# A nanobody interface with ribosome-binding factor A

The starting design was a 113-residue nanobody (VHH) directed at ribosome-binding factor A from Mesomycoplasma, and it had no reliably predicted position on that target. All structures and binding changes described here came from a model's predictions of each variant's interface, and none was measured.

Target sequence: MNNINHLKRETHFLRLISEIFQENFSDKFGVTVSWVKLTNDKSHLYIYLVFDQDEEQNLKYIQNAGKFIRLKLGNIAVGFKVPQLHFEIDPVTKRVESIDQILEKIHHEN

Starting design: DVQLQASGGGSVQAGGSLRLSCVASQNISRFRYMGWYRQVPGSQRERVALIGPFNKKLAGSVEGRFTISRDNAKNSIYLQMNNLKPEDSAVYYCRAAAEGSYWGQGTQVTVSS

Computed backbone of the complex, before any changes:
Amino acid sequence: MNNINHLKRETHFLRLISEIFQENFSDKFGVTVSWVKLTNDKSHLYIYLVFDQDEEQNLKYIQNAGKFIRLKLGNIAVGFKVPQLHFEIDPVTKRVESIDQILEKIHHEN
Amino acid sequence: DVQLQASGGGSVQAGGSLRLSCVASQNISRFRYMGWYRQVPGSQRERVALIGPFNKKLAGSVEGRFTISRDNAKNSIYLQMNNLKPEDSAVYYCRAAAEGSYWGQGTQVTVSS
Repeated sequence: MNNINHLKRETHFLRLISEIFQENFSDKFGVTVSWVKLTNDKSHLYIYLVFDQDEEQNLKYIQNAGKFIRLKLGNIAVGFKVPQLHFEIDPVTKRVESIDQILEKIHHEN
Repeated sequence: DVQLQASGGGSVQAGGSLRLSCVASQNISRFRYMGWYRQVPGSQRERVALIGPFNKKLAGSVEGRFTISRDNAKNSIYLQMNNLKPEDSAVYYCRAAAEGSYWGQGTQVTVSS
């Protein structure tokens, strides 16, 4: 298995997805693509998102636009099978915000 | 372990400019994204700007006034803050995200009326 080729395709999809989001969603919904994960069989692309606000509601909007996003990806991902898309909130951002809230509470009480 | 060092804060009059810098102890190409957050006492940290390898995003409240940039050769990101307002006063933190998250020490920005 050539790990470098997998990473290159993953980076390629990150670039294409980021372009689609910048053009269609980022300013209106306060959303930024954080990173992507392509499955080893290349059939599924997990797209992790960072939202400025209302992350659950805005995630649902993005999920409902999934066919539109996949169509856009298909028009620009020449030479590659278009994976099925999955949109999720970036767990790294969520974990850090929870820790930050805990740290703020500790500092306030001390 | 990753160390982030933020600098460039200070006191300015409204309408003024400041440039914040954040230097990482490791090659910043390893991070999924970096960014700037700000915090006033008693509030949660607010995302101000994010920058990744292919994209960047400013919070709506600072769009058109702030610019985020990245210099891989210097392992640094920058926040150029123009037309500063009193509501921009806060402690500004640099963040780098990979599989986990790293925070710099804050740098104080104070904008006088």

Residues were numbered sequentially along each chain, without an antibody numbering scheme. Each mutant was made from, and compared with, the best design up to that point, called the parent.

## The CDR3 loop

The mutation p.Ser101Pro replaced a CDR3 serine whose contacts were unknown, given the uncertain starting placement. When it came to this mutation, predicted binding got worse. The proline mutant could not be placed reliably either, so no contact explained the decline, and Ser101 was retained.

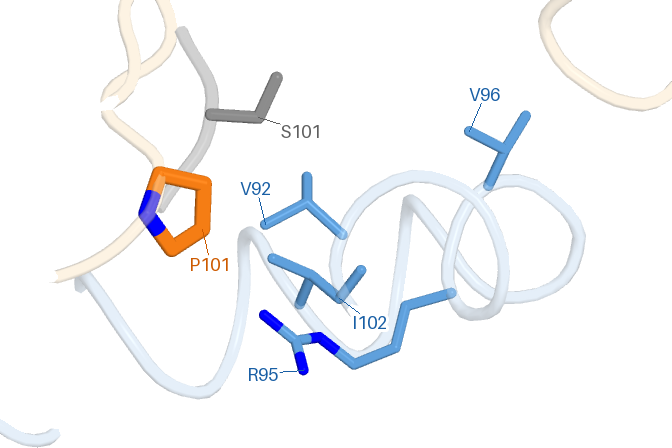
Close-up of p.Ser101Pro, with the old side chain in gray, the new one in orange, and target Val92, Arg95, Val96 and Ile102 in blue. Each close-up shows one of several predicted models, with close polar atoms joined by dashes; some don't hold up in repeat predictions, and the text doesn't count them.

At the adjacent position, p.Gly100Glu replaced a glycine that likewise had no assignable contacts. What it produced was tighter predicted binding, and the mutant became the parent. The nanobody now had a defined placement, although Glu100 itself made no consistent contact with the target. The benefit may have been indirect, since replacing glycine restricts the conformations a loop can adopt.

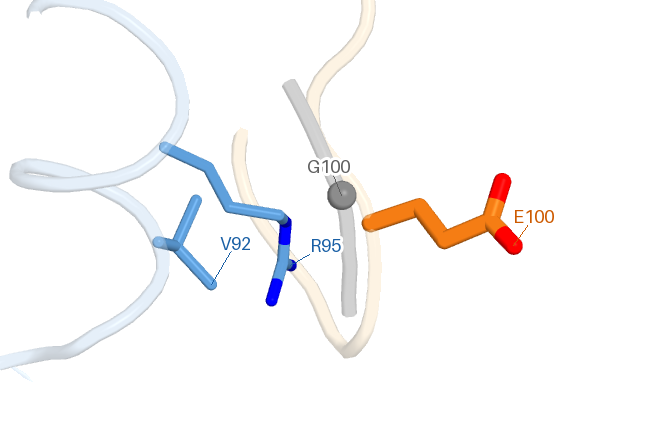
The p.Gly100Glu site with target Val92 and Arg95.

## Loop contacts with the target's strands and helices

In CDR2, p.Asn55Gly removed a side chain that lay against target Ser18 and hydrogen-bonded to the backbone of target Val33. With this mutation made, the nanobody was predicted to bind far worse, and it was not kept. The placement became uncertain again. Asn55 had bridged a target helix and strand, and glycine probably gave up that anchor while loosening the loop.

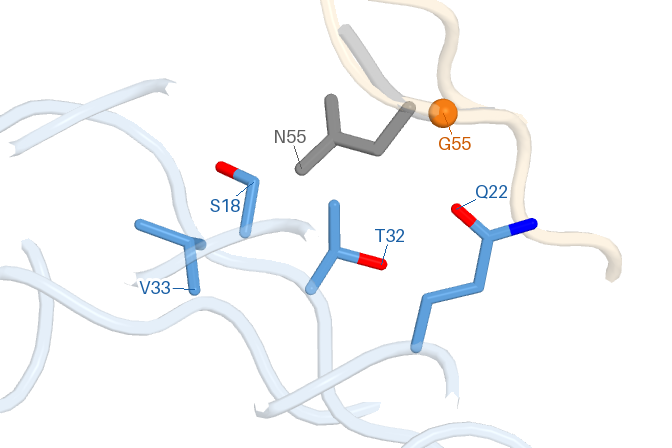
The p.Asn55Gly site with target Ser18, Gln22, Thr32 and Val33.

The mutant p.Tyr33Trp + p.Phe54Glu altered two aromatic residues. Tyr33 in CDR1 had rested on target Ser34 and Val50 and hydrogen-bonded to target Thr93, while Phe54 in CDR2 had covered target Thr11, Leu14 and Arg15. The pair was a loser for predicted binding by a wide margin and was discarded. No dependable complex emerged. Tryptophan may have been too bulky, or glutamate too polar for the surface around target Leu14, but the effects could not be separated.

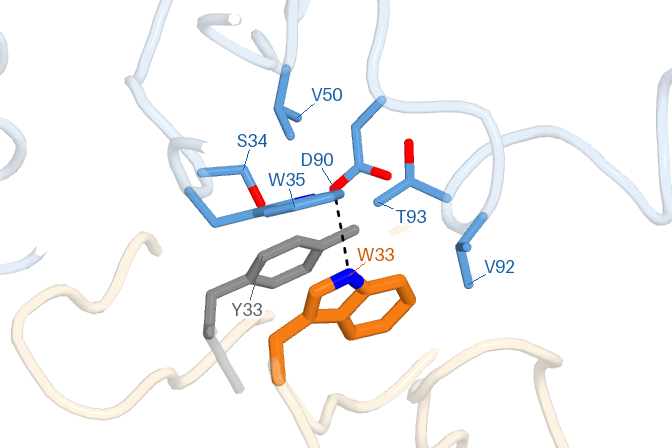
The p.Tyr33Trp site with target Ser34, Trp35, Val50, Asp90, Val92 and Thr93.

In CDR3, p.Arg95Tyr replaced an arginine that hydrogen-bonded to the backbone of target Val92 and leaned on target Val96. Computed against the parent, the outcome was essentially flat for binding, and arginine stayed. Tyr95 packed against target Val96 and Ile99 in a shifted pose. Binder Arg32 gained a salt bridge to target Asp90 and contact with Val92, binder Tyr33 moved its packing from target Ser34 and Val50 to Thr93, and binder Arg47 left target Val50. The gains apparently offset the losses.

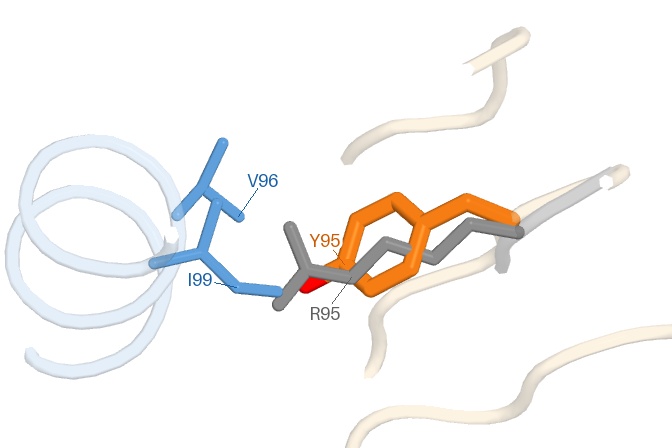
The p.Arg95Tyr site with target Val96 and Ile99, the old binder superposed on the new pose.

The mutation p.Asn55Tyr put an aromatic ring where asparagine had met target Ser18 and the Val33 backbone. In this case, predicted binding got worse, and the parent stood. The mutant had no well-defined placement. Since both a smaller and a larger residue had fared poorly, the site seemed to favor the length and hydrogen-bonding amide of asparagine.

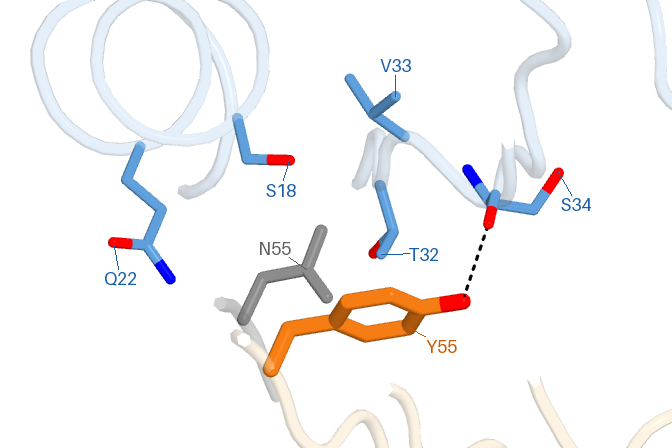
The p.Asn55Tyr site with target Ser18, Gln22, Thr32, Val33 and Ser34.

The mutant p.Asn55Gly + p.Glu100Gly removed the same asparagine from target Ser18 and Val33, along with the CDR3 glutamate that lacked a stable partner. What the pair produced was much weaker predicted binding, and it was dropped. Its position on the target was unresolved. This agreed with the single mutants, in which glycine had been the poorer choice at each site.

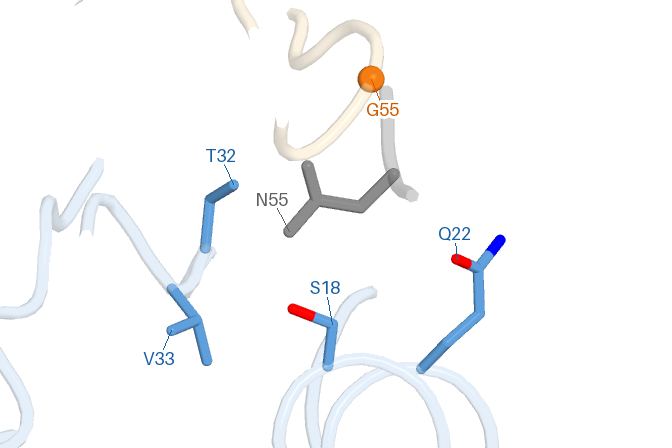
The p.Asn55Gly site of the double mutant, with target Ser18, Gln22, Thr32 and Val33.

In p.Phe54Gln + p.Ala97Trp, glutamine replaced the ring lying on target Thr11, Leu14 and Arg15, and tryptophan replaced a CDR3 alanine that grazed target Val92. With both mutations made, the nanobody was expected to bind worse, and neither was kept. New contacts could not be assigned. Lost aromatic packing would fit both mutants that replaced Phe54, although crowding by Trp97 was also possible.

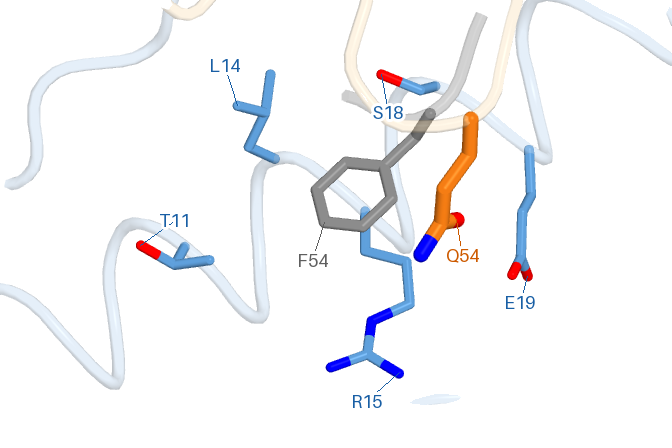
The p.Phe54Gln site with target Thr11, Leu14, Arg15, Ser18 and Glu19, the mutant superposed on the parent's pose.

In CDR1, p.Arg32Val shortened a side chain that lay against target Trp35. It was a heavy loser for predicted binding, so Arg32 remained. The model no longer settled on a pose. Arginine can lay its long chain and flat, charged end against an indole ring, an interaction that the short, branched valine probably could not reproduce.

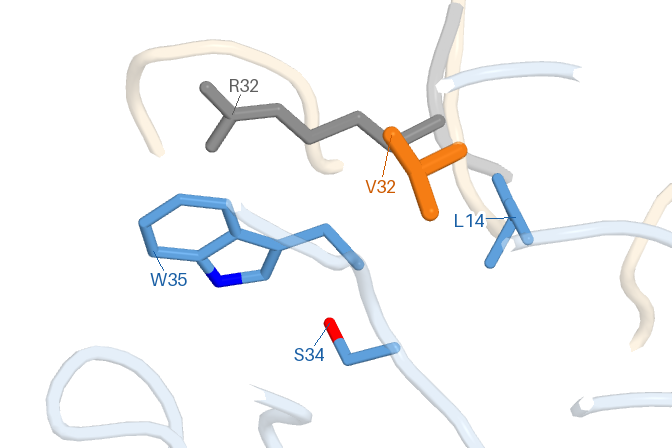
The p.Arg32Val site with target Leu14, Ser34 and Trp35.

## The interface rim and the surface around target Ser34 and Thr93

The CDR2 mutation p.Pro53Arg replaced a proline in marginal contact with target Leu14. Computed against the parent, the outcome was positive for binding, and Arg53 was carried forward with Glu100. The arginine only brushed target Thr11. Meanwhile, binder Tyr33 lost its hydrogen bond to target Thr93, and binder Arg47 lost its packing against target Val50. These contacts did not explain the improvement.

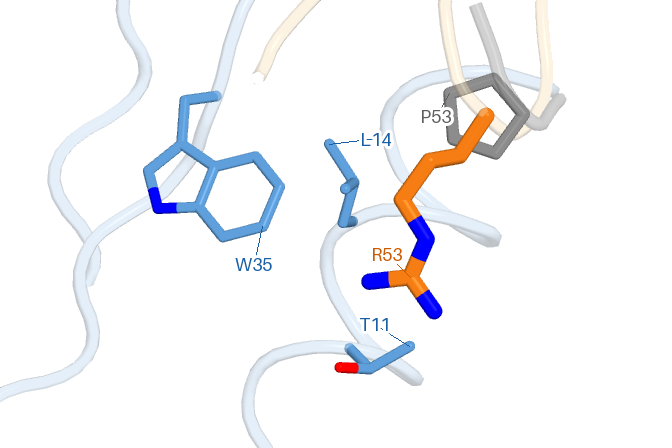
The p.Pro53Arg site with target Thr11, Leu14 and Trp35.

The mutant p.Arg53Gln + p.Arg95Asn exchanged two arginines for neutral amides. The first had brushed target Thr11, and the second had hydrogen-bonded to the target's Val92 backbone. For this pair, predicted binding got worse, and both arginines stayed. Gln53 still skimmed target Thr11, but Asn95 found no regular partner. Binder Leu50 lost contact with target Thr32, although binder Arg47 regained target Val50 and binder Asn55 gained a hydrogen bond to target Ser18. Asn95 may have been too short to reach the helix, though its effect was not isolated.

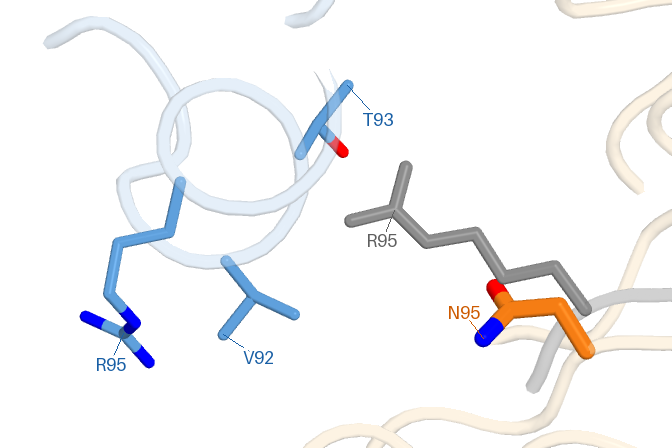
The binder's p.Arg95Asn site with target Val92, Thr93 and Arg95.

In p.Tyr33His + p.Lys56Leu, the mutations fell on the tyrosine resting against target Ser34 and Val50 and on a CDR2 lysine that just reached target Gln22. What they produced was much tighter predicted binding, and this mutant became the parent. His33 hydrogen-bonded to target Ser34 and Thr93, while Leu56 stayed at the fringe of Gln22. The binder framework also engaged target Glu97, through packing and a hydrogen bond from Tyr37 and a salt bridge from Arg47. The smaller, polar histidine ring may have linked strand and helix while letting the framework approach, but the gain belonged to the pair.

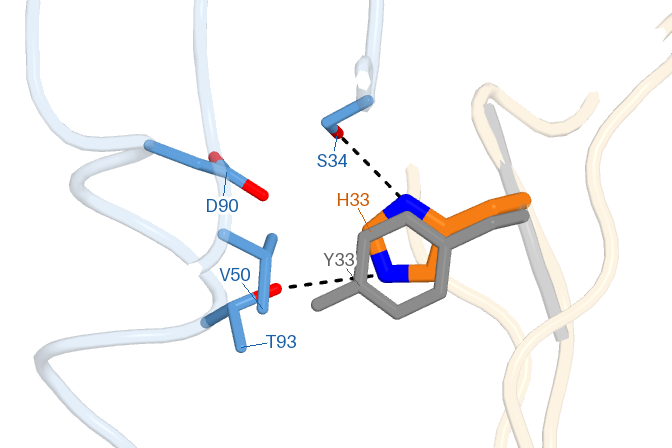
The p.Tyr33His site with target Ser34, Val50, Asp90 and Thr93.

In CDR3, p.Glu99Tyr replaced a glutamate in light contact with target Val92 and Arg95. With this mutation made, the nanobody was predicted to bind about equally well, and the parent was retained. Tyr99 only grazed target Val92, suggesting that the position was too peripheral for either the charge or the ring to matter much.

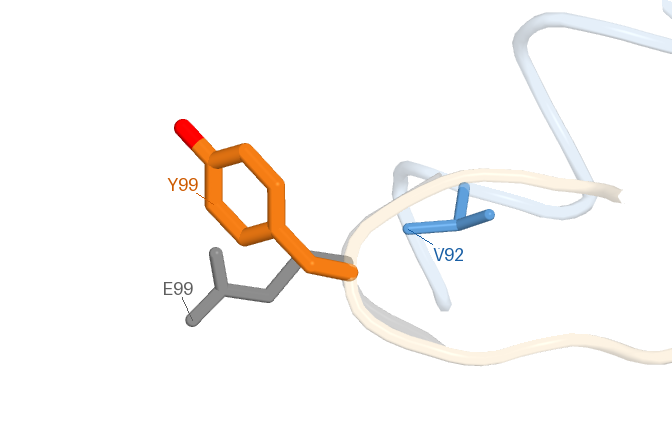
The p.Glu99Tyr site with target Val92.

The mutant p.His33Tyr + p.Arg53Pro restored two starting residues, replacing the histidine bonded to target Ser34 and Thr93 and the arginine near target Thr11. It was a loser for predicted binding by a large margin and was set aside. No trustworthy pose remained. Because Leu56 and Glu100 were still present, they appeared insufficient without His33, Arg53 or both.

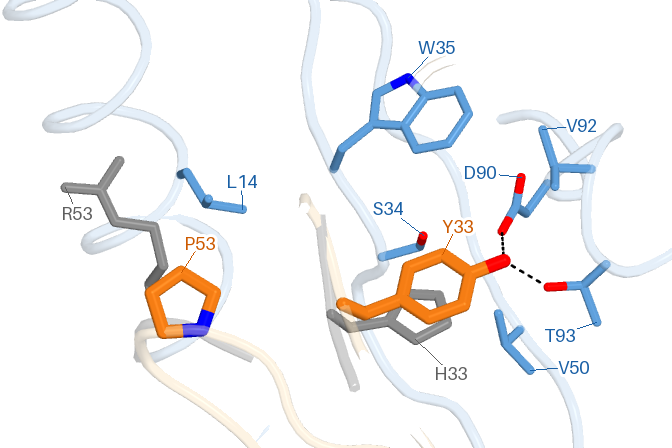
The p.His33Tyr + p.Arg53Pro sites with target Leu14, Ser34, Trp35, Val50, Asp90, Val92 and Thr93.

The mutant p.Arg53Tyr + p.Ser101Phe introduced aromatic rings where arginine had lightly touched target Thr11 and serine had skimmed target Val92 and Val96. Computed against the parent, the outcome was strongly negative for binding, and neither mutation was adopted. The complex could not be modelled with confidence. One or both sites may have lacked room for a rigid ring, despite their sparse contacts.

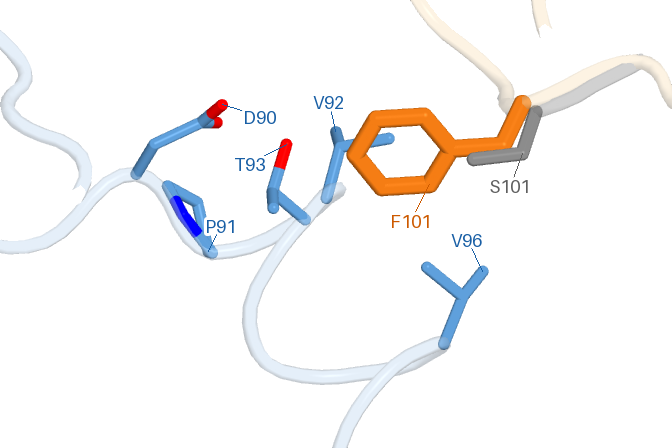
The p.Ser101Phe site with target Asp90, Pro91, Val92, Thr93 and Val96, the mutant superposed on the parent's pose.

In p.His33Asn + p.Arg95Leu, both replaced residues had hydrogen-bonded to target Thr93. The histidine had also bonded to target Ser34, and the arginine had packed against target Thr93 and Val96. When it came to this pair, predicted binding got far worse, and the parent stood. In a shifted pose, Asn33 bonded to the side chain and backbone of target Ser34, while Leu95 scarcely reached target Val92. Binder Asn55 gained a hydrogen bond to target Ser18, but binder Tyr37 and Arg47 lost their hold on target Glu97. Releasing Thr93 and Glu97 plausibly loosened the grip on that helix, although neither mutation could be blamed alone.

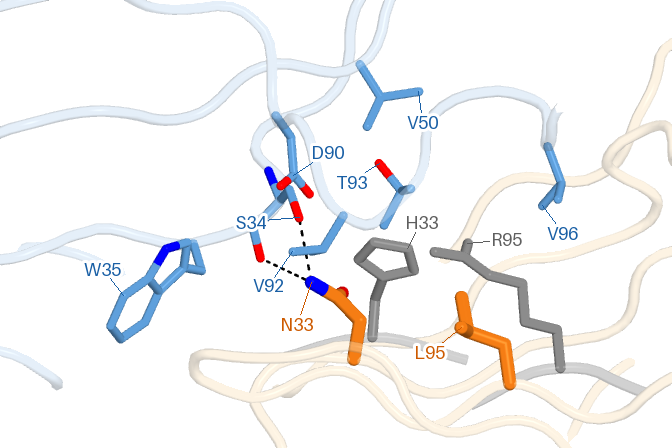
The p.His33Asn + p.Arg95Leu sites with target Ser34, Trp35, Val50, Asp90, Val92, Thr93 and Val96.

## The whole interface

The best design carried p.Tyr33His + p.Pro53Arg + p.Lys56Leu + p.Gly100Glu. It had a confidently modelled interface and was predicted to bind far better than the starting design.

Final design: DVQLQASGGGSVQAGGSLRLSCVASQNISRFRHMGWYRQVPGSQRERVALIGRFNLKLAGSVEGRFTISRDNAKNSIYLQMNNLKPEDSAVYYCRAAAEESYWGQGTQVTVSS

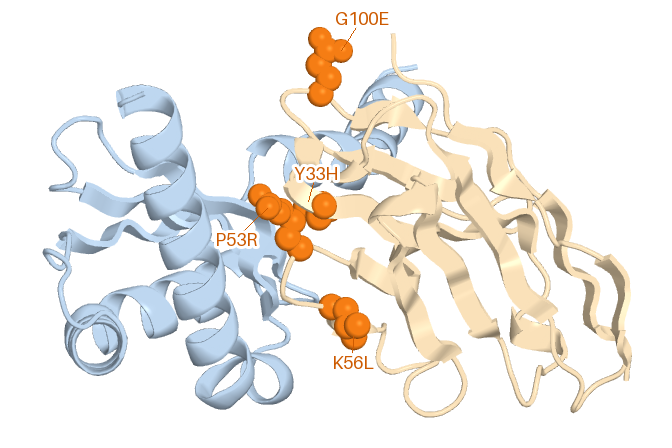
The final complex, with the target in pale blue, the binder in pale orange, and side chains that differ from the start as orange spheres.

The predictions favored a binder that spanned the target's strands and the helices beside them. In CDR1, they favored a long arginine at position 32 against target Trp35, and a compact polar ring, histidine, at 33 between target Ser34 and Thr93. In CDR2, the preferred design laid aromatic Phe54 on target Thr11, Leu14 and Arg15 and used the small amide of Asn55 to reach the target's Val33 backbone. Binder position 95 appeared to need enough reach to meet the helix at target Val96, which arginine and tyrosine did about equally well in the one parent where they were compared.

Several unmutated residues completed the modelled interface. Binder Tyr37 and Arg47 engaged target Glu97, and binder Arg47 and Lys57 formed salt bridges with target Asp52, suggesting that this acidic surface suited hydrogen-bond donors and positive charge. Binder Leu50 packed against target Thr32 and Val50, and binder Trp103 against target Val96. Binder Glu63 lay near the like-charged target Asp27, a possible liability that went untested.

The predictions also preferred Arg53 to proline and Glu100 to glycine, despite little direct contact. They disfavored glycine or tyrosine at binder position 55, valine at 32 and, in the starting design, proline at 101. On the weaker evidence of paired mutations, they also argued against polar replacements for Phe54, tryptophan or asparagine at 33, shorter side chains at 95, and aromatic rings at 53, 97 or 101.